The target is a HicB family antitoxin from a type II toxin-antitoxin system of Acidobacteriota. Its binding site consists largely of strands, with neighboring loops and a few helical residues.

Target sequence: MKFEGRVWKERGTRHWLVEVPILDVMTQGSTKADAFRMIADAIEELVGRKGFKVSVYPRGDGSFTVGSDRESEWIALMLRRQREAHHLTLAEVARRLGQKSPNAYARYEQGRSRPTVAKLEELLKAIDPGLEPVLKIA

Starting minibinder, 65 residues: SIVLYLERPGYDERLEEVRREIEAILDSGASDEEILEKLRELKRENKEFSTILKYYIRKIKARMR

Folding the sequences together gives this model.
């Protein structure tokens, strides 16, 4: 599973801006290639696990995709970043899911459980009911 | 490969409005202190776009030093 990012030259500067909105992460580089390295490094730092690798796949139109071969940890990162961006605790998300304890939800953010597509939609809508998750084959 | 998108109704329109407001603040001719204050206010009013606003706030703070 991959996420979309955007890269563009900042108006009035020599900097390249780069972001992956679903992960709530933004940084800059001195060149386009440097911006890709900087966003990969920033995401890897967010995970903080030895050997966790982020790959960047440019599209040539100011967009790119990011992915990892460690998909359960990758989805776990995305869920954590979405929850934190909404200022929610694990307990608050678990409550929205109708769960008595945060433990079942917490397993998804720990990378210990891989959600099905239907489960992933449920988890994301518990974080933000206004979200419309869309999967595209590219 | 499969790409996941999180869509929100009206998101692109709201983002474009915030981007125009950022540009207006940056191009206002105001002092860096005033620009910073306005960016912080815009961030409080637009929590959905906190990350791009945090970036510009950090940029202005670095410029003031």
């Amino acid at each position: 599973m991959k996420f979309e990012g955007r890269v563009w030259k900042e108006r009035g500067t020599r900097h390249w801006l780069v972001e992956v909105p679903i992960l709530d992460v933004m940084t800059q580089g001195s060149t386009k290639a440097d911006a890709f390295r900087m966003i990969a490094d920033a995401i890897e730092e967010l995970v903080g696990r030895k050997g966790f690798k982020v790959s960047v796949y440019p599209r040539g139109d100011g967009s790119f995709t990011v992915g990892s071969d460690r998909e359960s940890e990758w989805i776990a990162l995305m869920l954590r970043r979405q929850r934190e961006a909404h200022h929610l605790t694990l307990a608050e998300v678990a409550r929205r899911l109708g769960q008595k304890s945060p433990n079942a939800y917490a397993r998804y953010e720990q990378g210990r459980s891989r959600p099905t597509v239907a489960k992933l939609e449920e988890l994301l809508k518990a974080i933000d009911p206004g979200l419309e998750p869309v999967l595209k084959i590219a | 490969s499969i790409v996941l998108y999180l869509e929100r109704p009206g998101y692109d329109e709201r983002l474009e409005e915030v981007r125009r407001e950022i540009e207006a603040i940056l191009d206002s001719g105001a002092s860096d202190e005033e620009i910073l204050e306005k960016l912080r206010e815009l961030k409080r009013e637009n929590k959905e776009f906190s990350t791009i606003l945090k970036y510009y706030i950090r940029k202005i703070k670095a410029r003031m030093r």

The binder's N-terminal strand initially pairs with both ends of the target chain, while its third helix lies across target Leu17, Asp24 and Met26. All structures and binding outcomes here are computed predictions, not measurements. Each mutant is made from, and compared with, the best binder so far, called the parent sequence.

The first mutant changes aspartate 27 to glutamate and tyrosine 55 to glutamate. The aspartate pairs with target Arg11; the tyrosine covers target Leu17 and Met26 and hydrogen-bonds to Gln28. The mutant is predicted to associate less readily than the parent sequence. No reliable pose emerges, though placing charge against a nonpolar patch is a plausible cost.

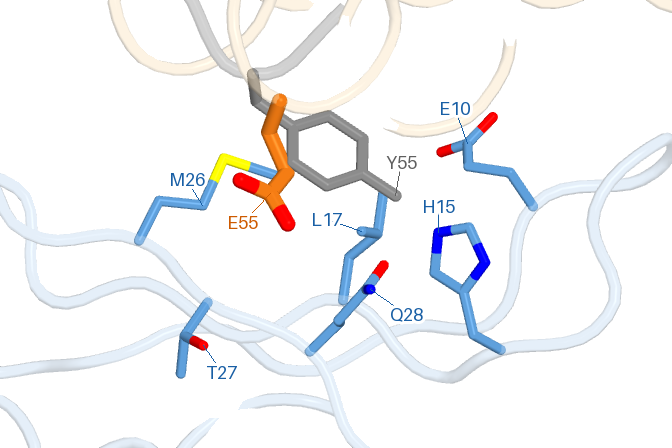
Tyrosine 55 (old side chain, gray) to glutamate (new, orange), with target Leu17, Met26 and Gln28 (blue). Only one of the repeated predictions is pictured each time, with dashes for its possible hydrogen bonds; the text follows the consensus of the predictions, so the two can differ.

Tyrosine 56 to phenylalanine removes the hydroxyl from a ring that grazes target Glu10 and Leu17. Carrying it, the binder is expected to attach about as firmly, and the parent stays. The new ring rests on Glu10, suggesting that the hydroxyl contributes little in this pose.

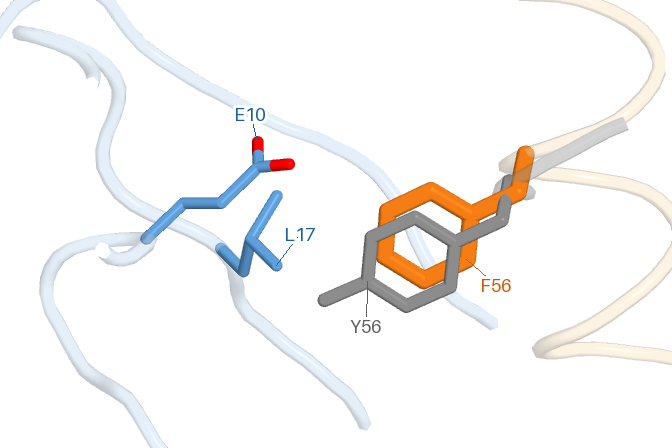
Tyrosine 56 to phenylalanine, beside target Glu10 and Leu17.

Leucine 4 to arginine replaces a strand residue nestled among target Met1, Phe3, Ile22, Pro133 and Leu135. The edit greatly enhances predicted affinity, and this mutant becomes the parent. The arginine only brushes the target, so its own contacts do not explain the gain. The benefit may lie in the helices, where binder Glu23 now meets target Arg11, binder Ile52 meets target Trp8, and binder Lys54 pairs with target Asp24.

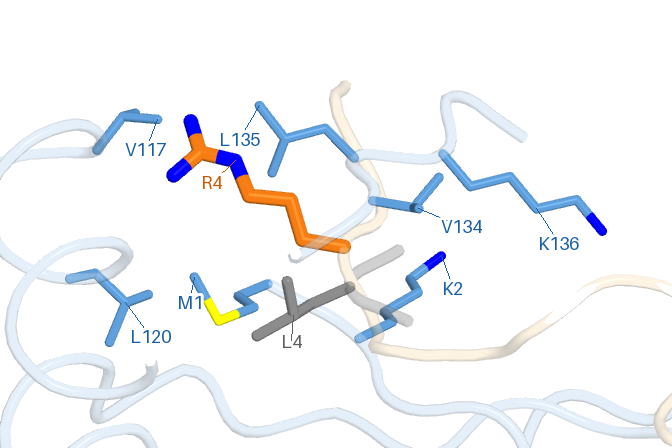
Leucine 4 to arginine, near target Lys2, Leu135 and Lys136.

Isoleucine 52 to leucine moves the branch point of a third-helix side chain lying on target Trp8 and Met26. This mutant is modelled as associating less readily. Leucine keeps both partners, but binder Thr51 and Lys54 lose contacts with target Asp24, so the altered shape may unsettle the helix.

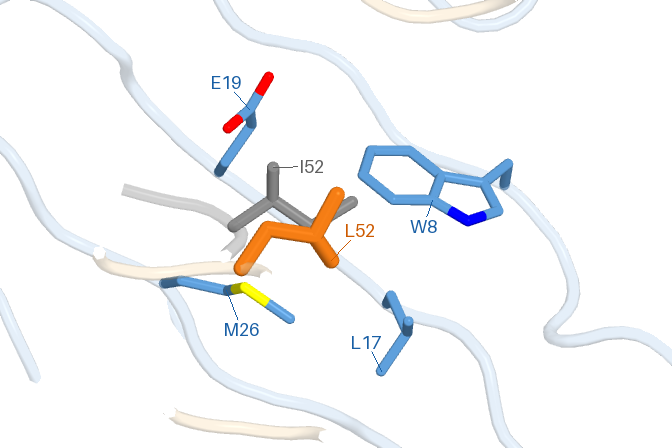
Isoleucine 52 to leucine, with target Trp8 and Met26.

Lysine 54 to arginine alters the binder's salt bridge to target Asp24. With this edit, the binder is predicted to attach less firmly. The bridge survives, and the contacts offer no clear explanation.

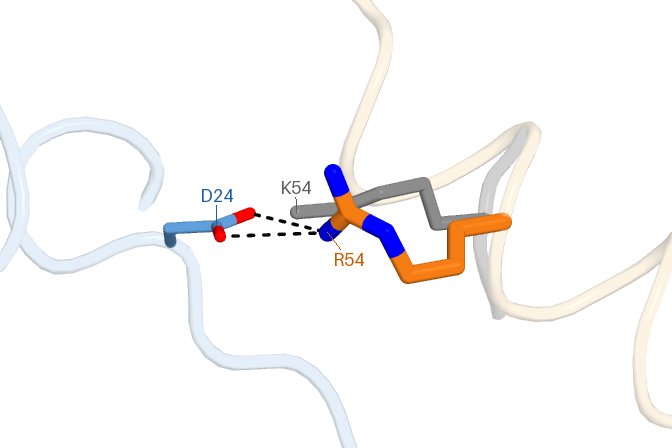
Lysine 54 to arginine, opposite target Asp24.

Arginine 4 to isoleucine, tyrosine 11 to phenylalanine and tyrosine 55 to leucine come together. The arginine makes scant contact, while the tyrosines hydrogen-bond to target Glu19 and Gln28, respectively, and pack nearby. The combination diminishes computed affinity. In a shifted pose, isoleucine recovers nonpolar strand contacts, but both tyrosine hydrogen bonds vanish and leucine misses target Met26. Better strand packing apparently cannot offset the losses along the helices.

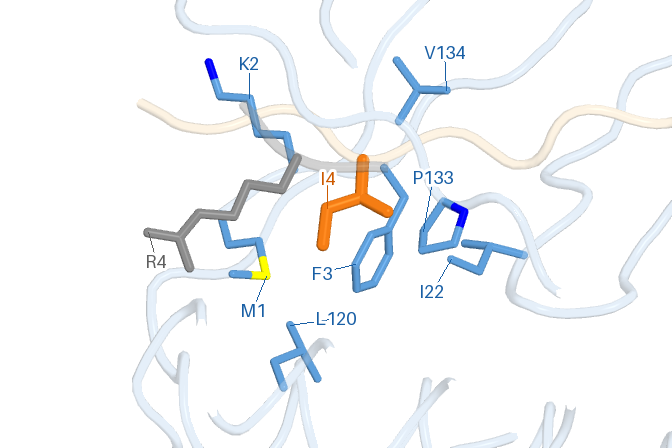
Arginine 4 to isoleucine, among target Met1, Phe3 and Ile22.

Another mutant combines valine 3 to leucine, leucine 6 to tyrosine and glutamate 23 to histidine. The two strand residues skim the target, whereas the glutamate forms a salt bridge with target Arg11. The mutant is predicted to associate far less readily. Tyrosine reaches target Gln82 and Leu131, but histidine touches Arg11 without the bridge, a likely contributor to the loss.

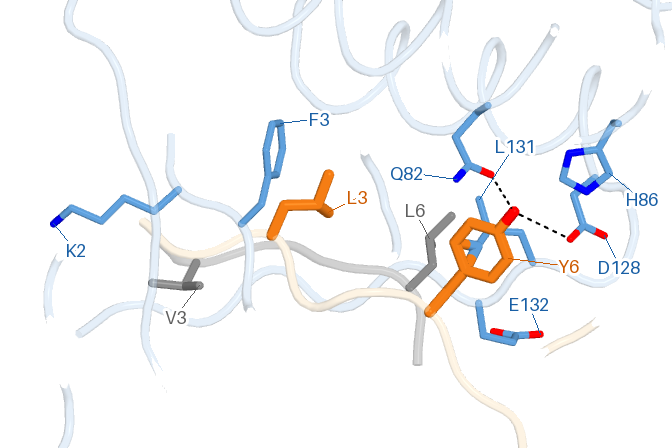
Valine 3 to leucine and leucine 6 to tyrosine, with the old binder overlaid on the new pose, near target Lys2, Gln82 and Leu131.

Leucine 15 to lysine puts charge on the first helix where it leans against target Arg6. The resulting binder is expected to attach less firmly. Lysine pairs with target Glu19, but this may not repay lost packing and a positive charge close to Arg6.

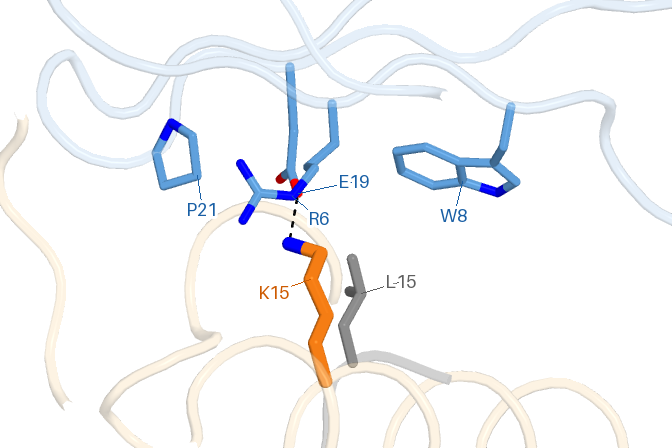
Leucine 15 to lysine, with target Arg6, Trp8 and Glu19.

Arginine 8 to leucine accompanies aspartate 12 to serine and glutamate 23 to arginine. The loop arginine lightly contacts target Gly130 and Leu131; the acids pair with target Arg6 and Arg11, respectively. These edits lower predicted affinity. The pose moves, leaving leucine without a steady partner, serine bonded to target Glu45 and the new arginine paired with target Asp24. These seem poor substitutes for the original bridges.

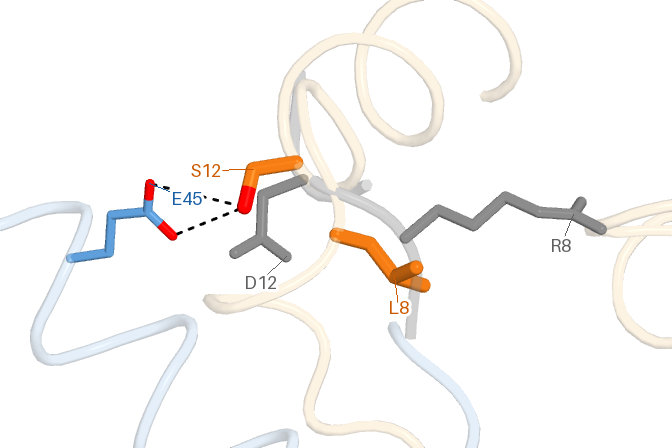
Arginine 8 to leucine and aspartate 12 to serine, with target Glu45 and the old binder overlaid on the new pose.

Valine 3 to asparagine changes a strand residue loosely touching target Lys2, Lys136 and Ile137. The mutant is modelled as associating far less readily. Asparagine hydrogen-bonds to Lys2, but the pose shifts and binder Tyr56 loses its packing against target Glu10. Asparagine's polarity and weak preference for strands may be responsible.

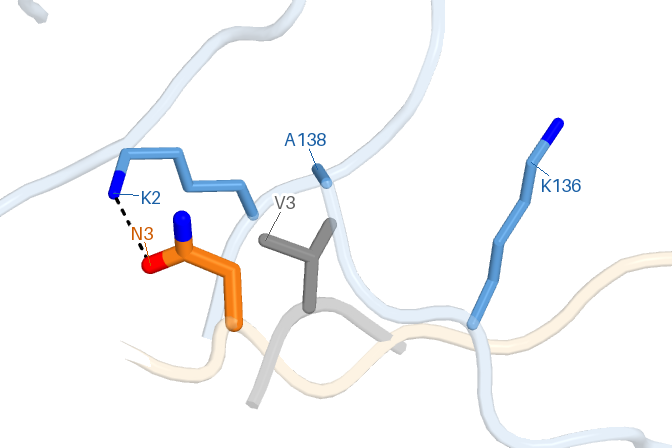
Valine 3 to asparagine, beside target Lys2 and Lys136.

Glutamate 23 to lysine reverses the charge paired with target Arg11. Carrying this edit alone, the binder is predicted to attach much less firmly. Lysine scarcely reaches Arg11, consistent with repulsion replacing attraction.

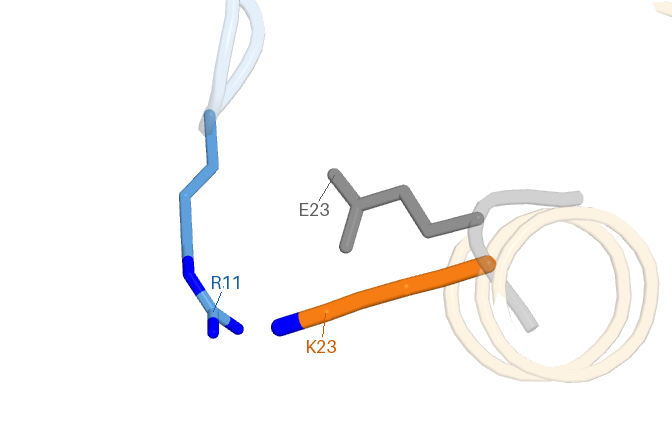
Glutamate 23 to lysine, with target Arg11.

Serine 1 to alanine joins glutamate 23 to tyrosine, changing a glancing contact with the target's C-terminus and the bridge to target Arg11. The pair sharply diminishes modelled affinity. In a shifted pose, alanine remains peripheral, while tyrosine lies against Arg11 and bonds to its backbone. Neutral contact apparently cannot replace the negative charge.

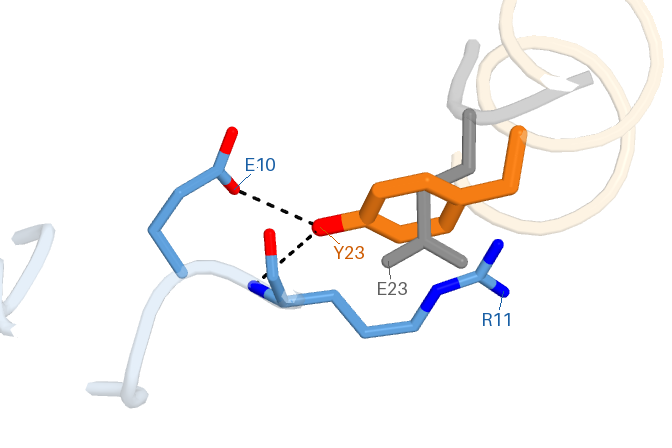
Glutamate 23 to tyrosine, near target Glu10 and Arg11.

Isoleucine 2 to tryptophan enlarges a strand residue that brushes target Met1 and Ile137. This mutant is expected to associate far less readily. The indole settles on target Leu135 and Ile137, but binder Ile52 loses target Trp8 and binder Lys54 loses its salt bridge. Accommodating the bulk may pull the third helix out of place.

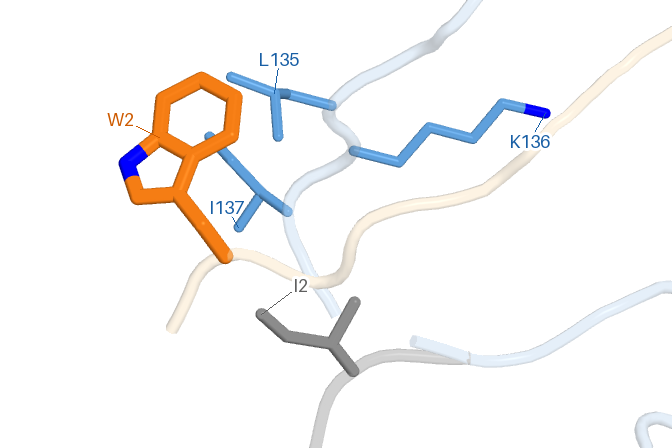
Isoleucine 2 to tryptophan, with the old binder overlaid on the new pose, beside target Leu135 and Ile137.

Tyrosine 56 to histidine replaces a residue that, in this parent, both rests on and hydrogen-bonds to target Glu10. With histidine, the binder is predicted to attach much less firmly. A hydrogen bond persists but the packing disappears. Given the earlier tolerance of phenylalanine, the larger, less polar ring probably matters more than the bond.

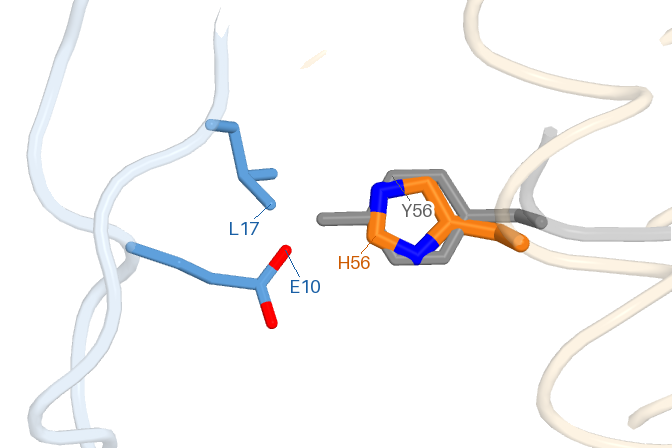
Tyrosine 56 to histidine, with target Glu10 and Leu17.

Tyrosine 55 to phenylalanine is paired with lysine 59 to arginine. The tyrosine covers target Leu17, Met26 and Thr27 and bonds to Gln28; the lysine pairs with target Glu10. The edits enhance predicted affinity, and both enter the parent sequence. Phenylalanine preserves the packing, while arginine keeps the bridge and takes over the bond to Gln28. This division of nonpolar and polar roles may explain the gain, though neither edit is tested alone.

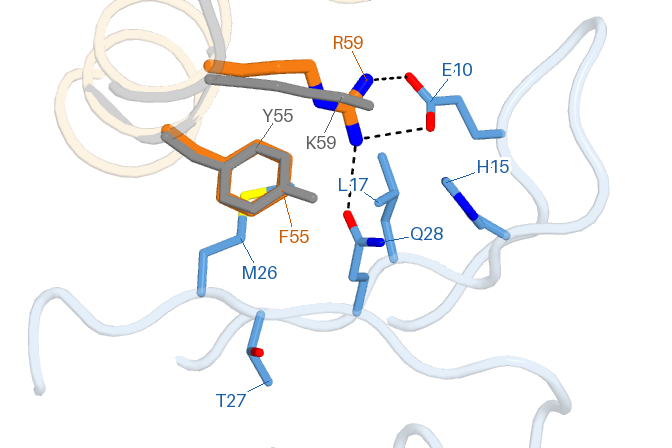
Tyrosine 55 to phenylalanine and lysine 59 to arginine, with target Glu10, Leu17, Met26 and Gln28.

Lysine 54 to arginine returns in the new parent, again at the bridge to target Asp24. The mutant is predicted to associate about as readily, so lysine stays. The bridge holds, while binder Ile52 trades target Trp8 for Glu19. In neither background does arginine appear to add anything.

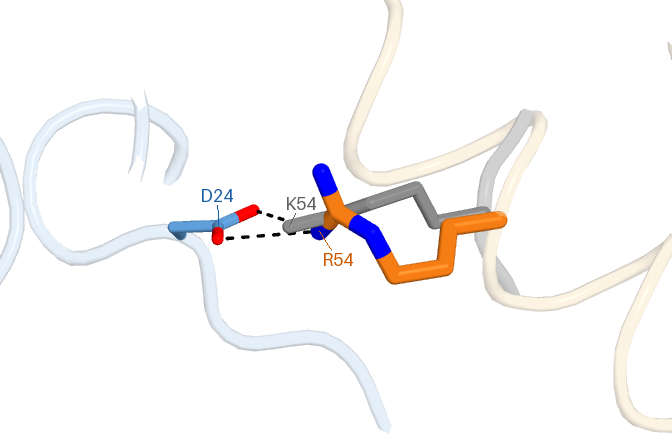
Lysine 54 to arginine, beside target Asp24.

Aspartate 12 to glutamine and arginine 19 to glutamate alter first-helix residues that respectively pair with target Arg6 and lie on target Trp8. Carrying both, the binder is expected to attach far less firmly. The new glutamate captures Arg6, but glutamine has no steady partner, and binder Tyr11 and Asp27 lose polar contacts. Relocating the acid may disturb the helix's alignment.

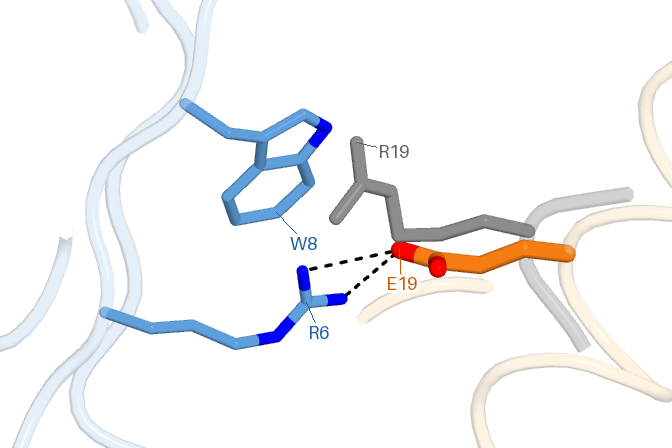
Arginine 19 to glutamate, with target Arg6 and Trp8.

Arginine 8 to alanine, leucine 15 to methionine and threonine 51 to valine are combined. The arginine bonds to the backbone of target Gly130, the leucine touches target Arg6, and the threonine hydrogen-bonds to target Asp24. Together the edits reduce computed affinity. Alanine makes no lasting contact, methionine moves to target Trp8, and valine meets Asp24 without a hydroxyl. The lost hydrogen bonds are a plausible cause.

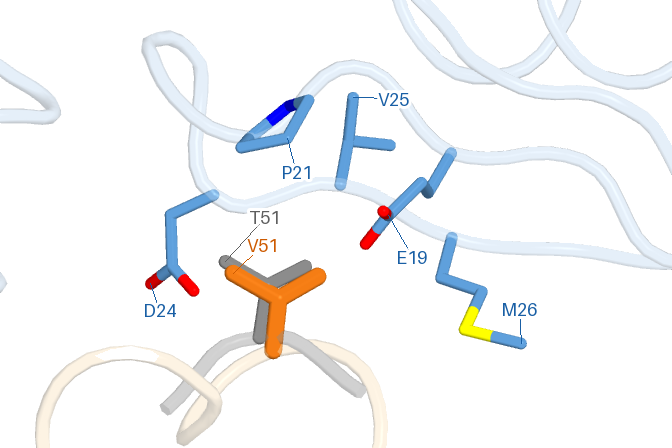
Threonine 51 to valine, near target Asp24 and Val25.

Valine 3 to leucine comes with glutamate 7 to leucine and aspartate 27 to glutamate. The valine touches target Leu135, the old glutamate pairs with target Lys136 but sits near the like-charged target Glu4, and the aspartate pairs with target Arg11. The mutant is predicted to associate more readily and becomes the parent. Binder Leu3 fits among target Met1, Val117, Leu135 and Lys136, binder Leu7 covers target Glu4, Arg6 and Pro21, and the Arg11 bridge persists. Fuller packing and relief of repulsion probably help, but no edit earns separate credit: those at positions 3 and 27 also occur in mutants that fare worse.

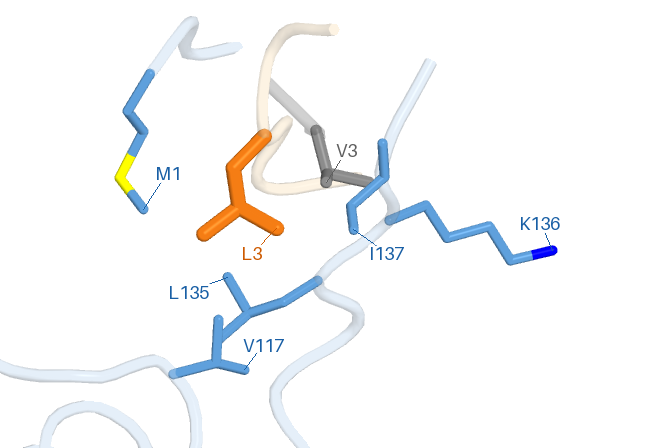
Valine 3 to leucine, among target Met1, Val117, Leu135 and Lys136.

This mutant is the best overall, with a confidently modelled interface and far better predicted binding than the start. Its retained edits give binder Leu3, Arg4, Leu7, Glu27, Phe55 and Arg59.

Final sequence: SILRYLLRPGYDERLEEVRREIEAILESGASDEEILEKLRELKRENKEFSTILKFYIRRIKARMR

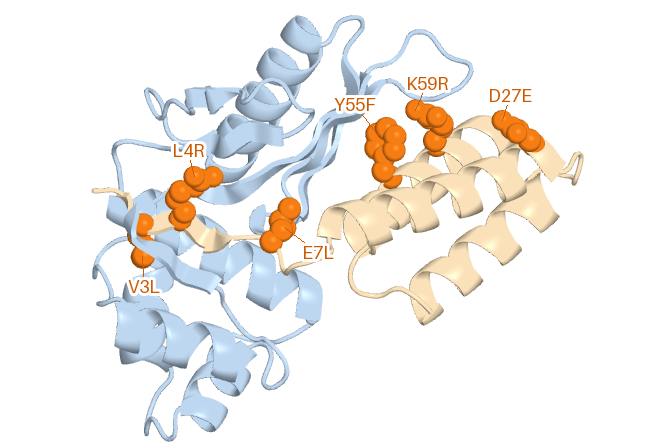
The final complex, with the target pale blue, the binder pale orange and side chains that differ from the start as orange spheres.

The predictions favor a binder strand that pairs with both ends of the target chain and packs through binder Leu3, Tyr5, Leu6 and Leu7. Arginine is preferred to leucine at binder position 4, perhaps indirectly. On the first helix, they favor acids at position 12, facing target Arg6, and at 23 and 27, facing target Arg11, with nonpolar binder Leu15 between. On the third helix, binder Thr51 and Lys54 supply a hydroxyl and a positive charge to target Asp24, and binder Ile52 fits target Trp8 and Met26. Six-membered aromatic rings suit binder positions 55 and 56, while binder Arg59 links target Glu10 and Gln28.

The predictions disfavor losing the acid at binder position 23, or placing tryptophan at 2, asparagine at 3, lysine at 15, leucine at 52 or histidine at 56. They also argue against gaining strand contacts at the expense of those made by the helices.